# Shaping a nanobody against a Eubacterium XRE family regulator

An aspartate stands out on the target, an XRE family transcriptional regulator from Eubacterium. It sits in a loop between helices, where the starting nanobody's CDR2 surrounds it with hydrogen bonds. All structures and outcomes here reflect computed predictions of the interface rather than laboratory measurements.

Target sequence: MFYYNIKESGKRIKELRKAKGLTQEKLSEKIGISCQGLKMIECGINGARIDTFVYLAEVLDTTIDYLVLGRSCMVIDDE

Starting nanobody: QVQLVESGGGLVQPGRSLRLSCAASGYIIRHYVMAWYRQAPGKQRELVASIGIRGSATYADSVKGRFTISRDNGKNTVYLQMNSLKPEDTAVYYCNVVGSDYWGQGTQVTVSS

The predicted pose of the binder on its target:
């Protein structure tokens, strides 16, 4: 069952940021939020706003779908 | 089933090249940021290179200029071209979707005289 798991979404954001070689300071600057705000999102304490997800997907070269839902084990046949 | 199969490793002398492949099934890799990681004995797994859905590539400082990540979405495969190999590159190499907890068996790369 797919749902917005704030903790798992934050983990994906963190891992994607690290894969891009970005600090929390640099990523927060690029997406227009405070560094503390990004820390709370990555730790799963706060959810991200939809506009924040739009910027995250662009900067991290990924999709909003992946950031929100993960779907890393998605079935190829589009179950 | 979801499966990532790494291949192309081997024993080579310093200065030589290898090309690693990662064939995916159960994933449609065009939807995911893909990466190569490596783990030497007694060390933590480390990111080597990543490639985003629109093709942006990022490299660890230790491999910049020597390694190239690429993807072929039509073949559902990710590659790592490793040039000018050094003994310090000796490790098991893994590919994965960034953020995934699933890990395959990896492929051993050994660089030794």
């Amino acid at each position: 069952m797919f749902y917005y798991n704030i903790k798992e979404s934050g983990k994906r954001i963190k891992e994607l940021r690290k894969a891009k070689g970005l600090t929390q300071e640099k990523l927060s600057e690029k997406i227009g939020i405070s560094c503390q705000g990004l820390k709370m999102i990555e730790c799963g304490i706060n959810g991200a706003r939809i506009d924040t997800f739009v910027y995250l997907a662009e900067v991290l070269d990924t999709t909003i779908d992946y950031l929100v839902l993960g779907r890393s084990c998605m079935v190829i046949d589009d179950e | 089933q979801v499966q990532l199969v790494e291949s192309g490793g081997g024993l080579v002398q310093p200065g030589r090249s290898l090309r690693l492949s990662c064939a995916a099934s159960g994933y449609i890799i065009r939807h995911y940021v893909m990466a190569w990681y490596r783990q030497a004995p007694g060390k933590q797994r480390e990111l080597v290179a990543s490639i985003g859905i629109r093709g942006s590539a990022t490299y660890a400082d230790s491999v910049k200029g020597r390694f190239t990540i690429s993807r072929d979405n039509g073949k559902n495969t990710v590659y790592l071209q490793m040039n000018s190999l050094k003994p310090e590159d000796t490790a098991v190499y893994y590919c994965n979707v960034v953020g995934s907890d699933y890990w395959g068996q990896g492929t051993q790369v050994t660089v030794s005289s």

Numbering runs sequentially along each chain, without an antibody scheme. The aspartate is target D61. Nearby, a target helix presents E15, L16, A19 and K20 to the binder, while CDR1 lies against target Y66 and the following loop. Each mutant alters the binder and is compared with the parent sequence, the best design so far.

## 1. G to L at position 26, G to R at position 52

This mutant ranks far worse than the parent sequence. Originally, G26 in CDR1 grazes the target's tail and G52 in CDR2 grazes target D61. The mutant has no reliable docked structure. Arginine may crowd CDR2, but neither replacement is tested alone.

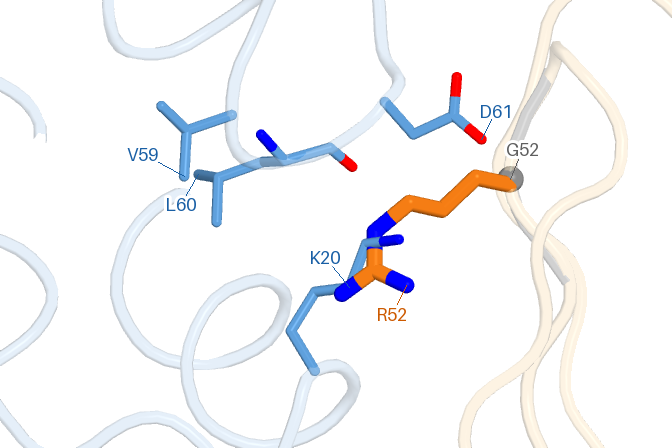
G to R at position 52, overlaid on the parent's pose near target K20 and D61, with the old residue gray, the new orange and the target blue. Throughout, dashed lines are the polar contacts of just the one model drawn; a bond that most other predictions lack is treated as absent in the text.

## 2. G to F at position 26

Computed binding goes up, and F26 is carried forward. Where glycine only skims target M74, V75 and I76, phenylalanine rests against M74. An aromatic ring suits methionine's nonpolar side chain, which plausibly explains the gain.

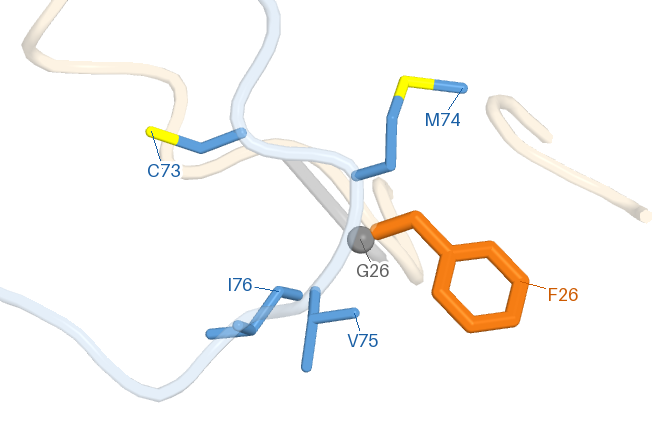
G to F at position 26, beside target M74, V75 and I76.

## 3. R to K at position 54

The ranking is about the same, so the parent sequence keeps R54. This CDR2 arginine forms salt bridges with target E58 and D61 and hydrogen bonds to the backbone of target A57 and E58. Lysine loses these but retains packing and a backbone hydrogen bond with D61, suggesting that arginine's extra contacts add little.

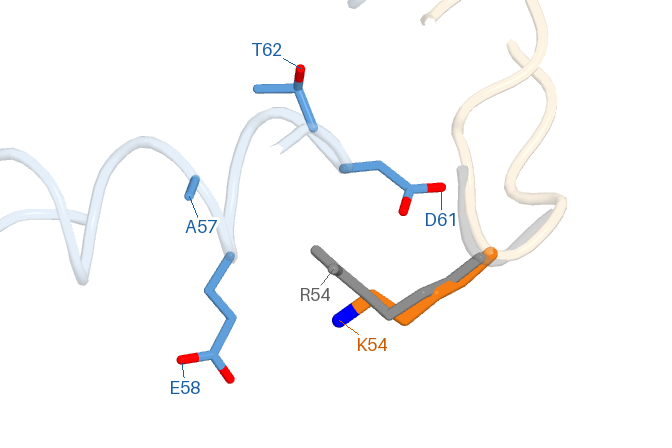
R to K at position 54, near target A57, E58 and D61.

## 4. V to N at position 97

The mutant underperforms in silico and is dropped. V97 in CDR3 brushes target Y66, whereas asparagine makes no consistent target contact. Elsewhere, binder V33 loses its packing with target T62, and binder S56 a hydrogen bond to target D61. Other contacts form, so the cause is uncertain and possibly indirect.

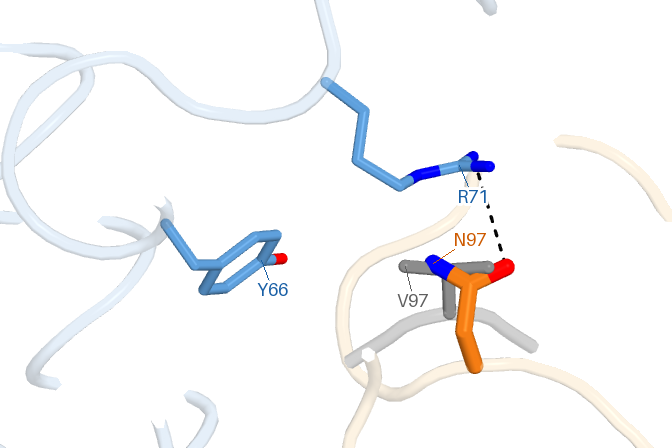
V to N at position 97, near target Y66 and R71.

## 5. G to A at position 52, G to Y at position 99

Together these replacements are expected to reduce affinity sharply. In the parent sequence, G52 lies close to target D61, and G99 in CDR3 skims target R12, E15 and Y66. No dependable binding mode emerges for the mutant. Either position may lack room for a larger residue.

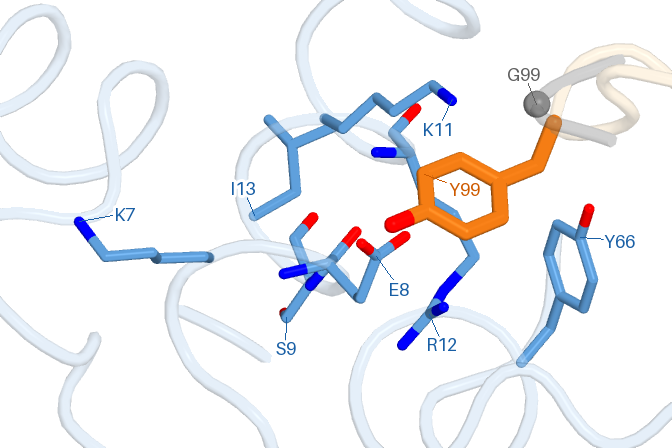
G to Y at position 99, overlaid on the parent's pose near target R12 and Y66.

## 6. R to F at position 30

Computed binding holds steady, and R30 stays. This CDR1 arginine pairs with E79 at the target's end, while phenylalanine finds no lasting partner. A salt bridge to a presumably mobile terminus may be worth little.

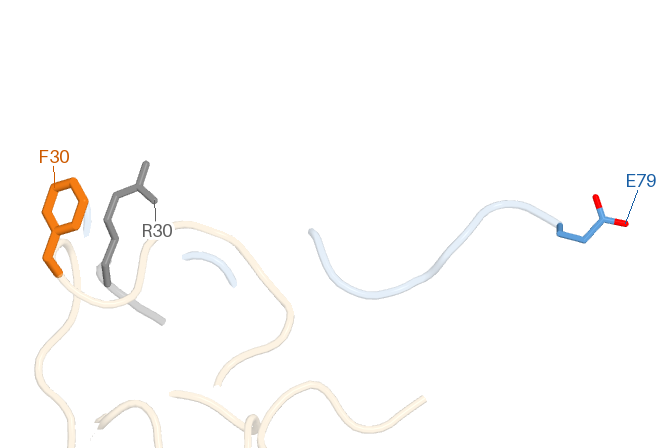
R to F at position 30, with target E79.

## 7. I to Y at position 53

Tyrosine ranks far worse. I53 in CDR2 fits against target D61 and T62. Tyrosine preserves the backbone-to-backbone hydrogen bond with D61, but its packing shifts to target T62 and T63. The larger ring probably fits this loop less well than a compact, branched side chain.

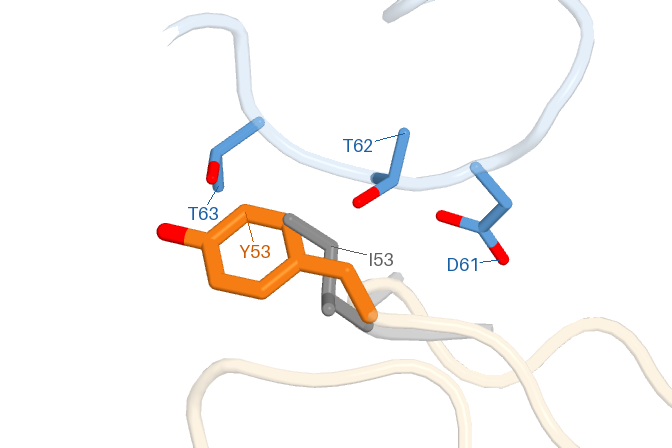
I to Y at position 53, against target D61, T62 and T63.

## 8. V to I at position 33

Computed binding drops steeply. V33 in CDR1 nestles against target L16 and T62, and with isoleucine the nanobody cannot be placed with confidence. Both side chains are hydrophobic, so the likely problem is space: even one added carbon can overfill a snug site.

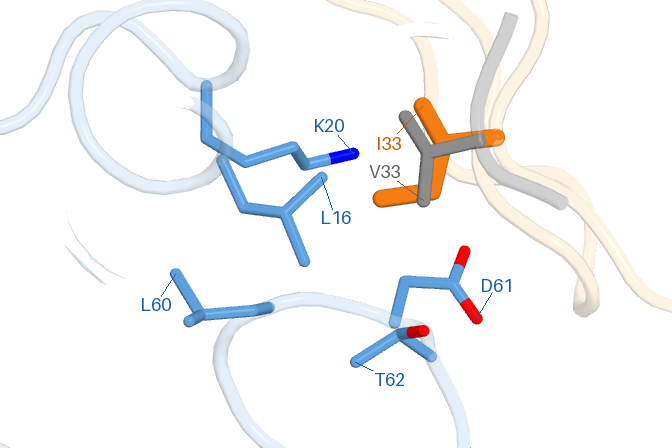
V to I at position 33, near target L16 and T62.

## 9. R to K at position 54, V to A at position 98

This pair underperforms badly in silico. K54 again gives up the salt bridges to target E58 and D61. In CDR3, A98 keeps the backbone hydrogen bond to target Y66 but loses valine's packing against target E15, L16 and A19. Since K54 alone changes little, the lost cover on this helix is the likelier cause.

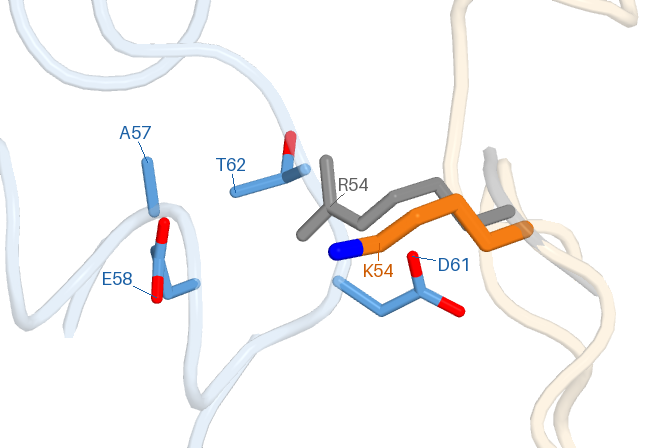
R to K at position 54, with target E58, D61 and T62.

## 10. F to W at position 26

The mutant ranks about level with the parent sequence, which retains F26. Tryptophan trades packing against target M74 for glancing contacts with target V75 and D78. The bigger ring brings no predicted advantage.

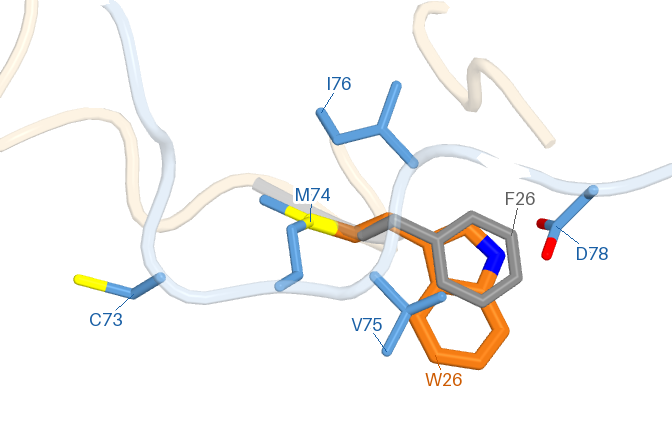
F to W at position 26, near target M74, V75 and D78.

## 11. Y to A at position 27, G to N at position 55

The mutant outperforms the parent sequence in silico, and both replacements are kept. In CDR1, Y27 lies against target M74, whereas alanine only grazes target V75. In CDR2, the backbone hydrogen bond from G55 to target D61 gives way to a faint contact from asparagine. These contacts do not explain the gain, and neither replacement can take sole credit.

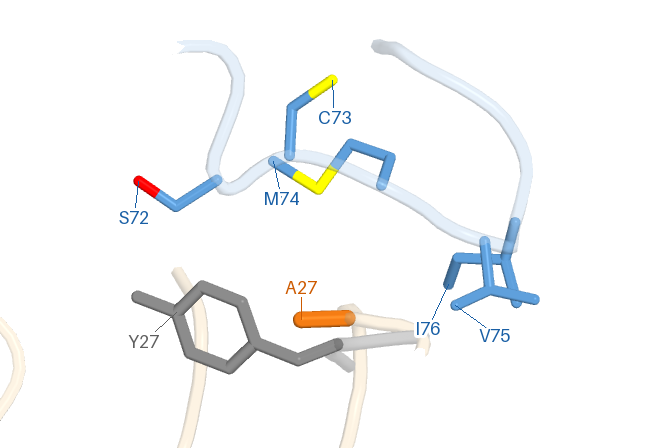
Y to A at position 27, beside target M74 and V75.

## 12. S to P at position 50

Proline is expected to reduce affinity greatly. S50 in CDR2 touches target A19 and hydrogen bonds to its backbone. Proline keeps the packing but cannot donate that bond, and its ring may also strain the binder's backbone. A new hydrogen bond from binder T58 to target A19 apparently fails to compensate.

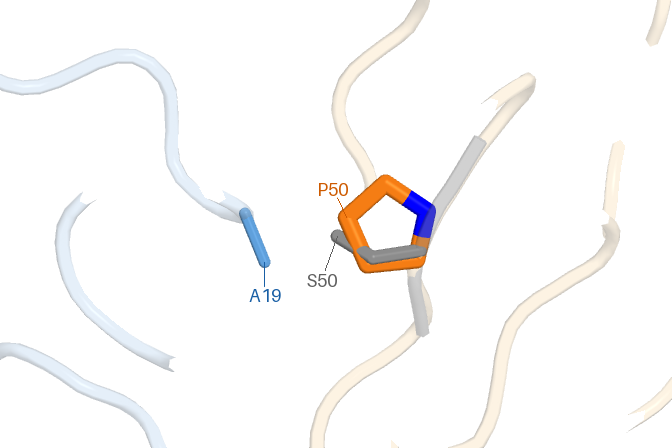
S to P at position 50, next to target A19.

## 13. Y to L at position 32

This replacement is expected to enhance affinity and joins the parent sequence. Beforehand, Y32 in CDR1 leans on target Y66 and hydrogen bonds to the backbone of target C73. Leucine gives up that bond but packs against target S72 as well as Y66. A closer fit may outweigh the polar contact.

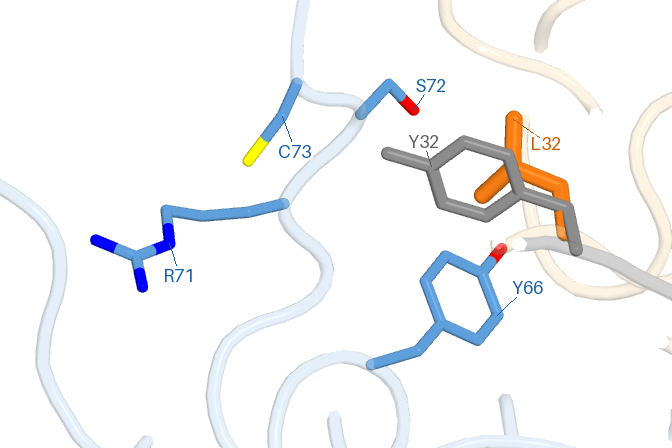
Y to L at position 32, among target Y66, S72 and C73.

## 14. S to L at position 56, G to M at position 99

Computed binding goes down sharply, and no trustworthy pose remains. S56 in CDR2 hydrogen bonds to target K20 and D61, which leucine's side chain cannot do. Methionine adds bulk where G99 skims target R12, E15 and Y66. Either replacement, or both, could be responsible.

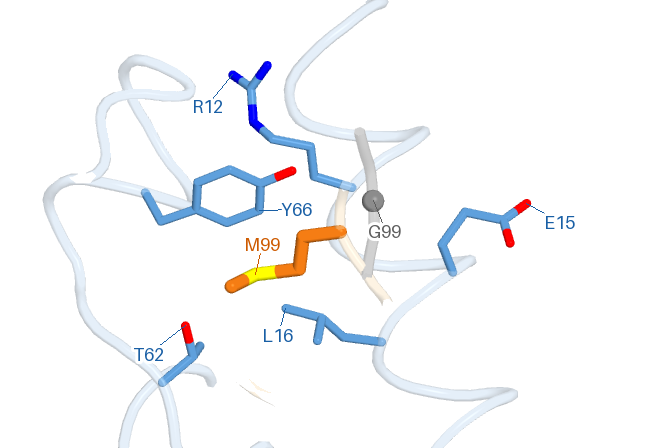
G to M at position 99, near target R12, E15 and Y66.

## 15. R to T at position 54

Predicted affinity is essentially unchanged, and R54 remains. Threonine lacks arginine's salt bridges to target E58 and D61, yet still lies against D61 and hydrogen bonds to it through backbone and side chain. As with lysine, the preserved backbone bond and packing seem to matter more than charge pairing.

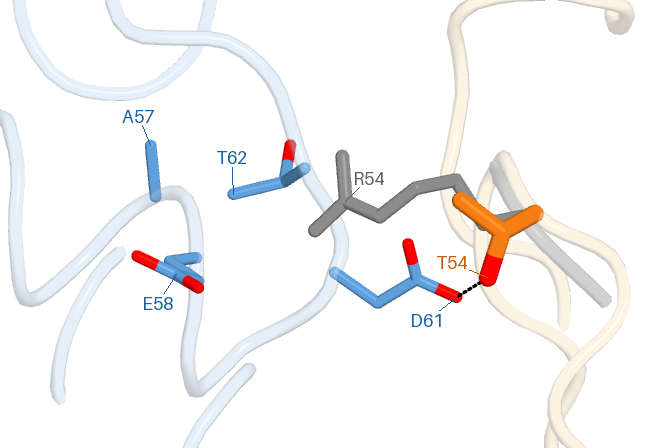
R to T at position 54, near target E58 and D61.

## 16. G to D at position 52, S to A at position 56

This combination ranks far worse. Unlike glycine, D52 forms a salt bridge with target K20, but it also presses a negative charge against target D61. A56 loses serine's hydrogen bonds to both residues, and binder I53 loses its backbone bonds to D61. Repulsion and the missing hydroxyl may both disrupt this network.

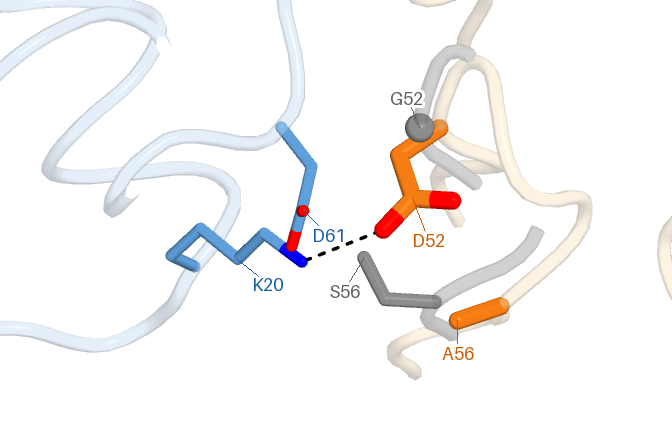
G to D at position 52 and S to A at position 56, with target K20 and D61.

## 17. G to S at position 99

Serine underperforms in silico, so G99 stays. It packs against target R12 and E15, which glycine merely brushes. Added contact need not help: space here may be tight, consistent with the mutants carrying tyrosine or methionine at this position.

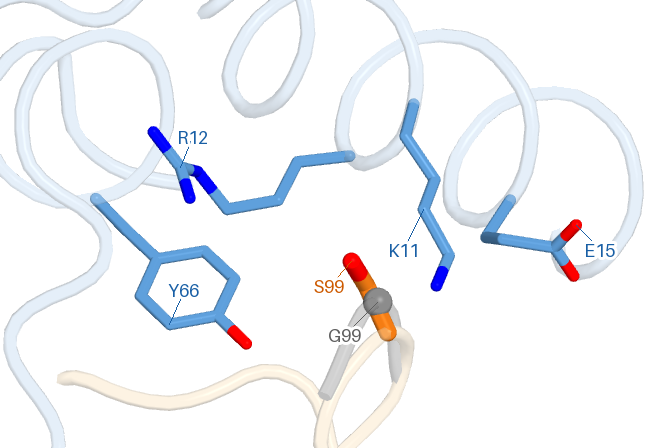
G to S at position 99, beside target R12, E15 and Y66.

## The resulting design and what the target asks of a binder

Best design overall: QVQLVESGGGLVQPGRSLRLSCAASFAIIRHLVMAWYRQAPGKQRELVASIGIRNSATYADSVKGRFTISRDNGKNTVYLQMNSLKPEDTAVYYCNVVGSDYWGQGTQVTVSS

It carries G to F at position 26, Y to A at position 27, Y to L at position 32 and G to N at position 55. It ranks far better than the starting nanobody, and its interface is predicted with confidence.

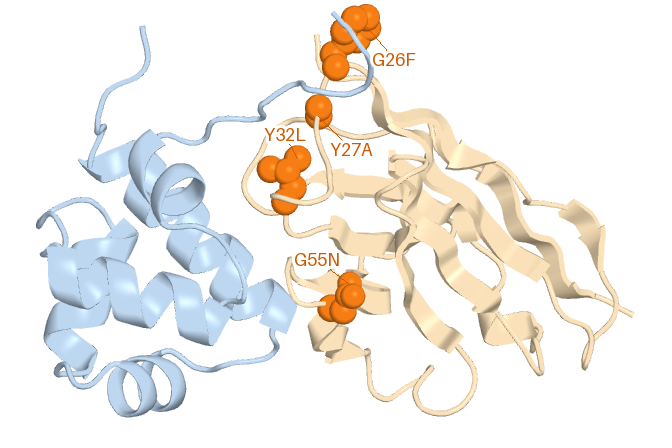
The whole final complex, with the target pale blue, the binder pale orange and side chains that differ from the start as orange spheres.

The predictions favor a CDR2 that holds target D61 through the backbone of binder positions 53, 54 and 56. They prefer isoleucine at 53 and small hydrogen-bonding serines at 50 and 56, facing target A19 and K20 respectively. Position 54 accepts arginine, lysine or threonine.

Around this polar center, they favor well-sized hydrophobic side chains: binder V33 against target L16 and T62, binder V98 along the target helix, binder L32 beside target Y66, and an aromatic residue at 26 near the target's tail.

They argue against enlarging binder positions 33, 53 or 99, shrinking 98, and placing proline at 50 or asparagine at 97. Glycine also looks safest at 52, next to target D61, although every replacement there comes paired with another.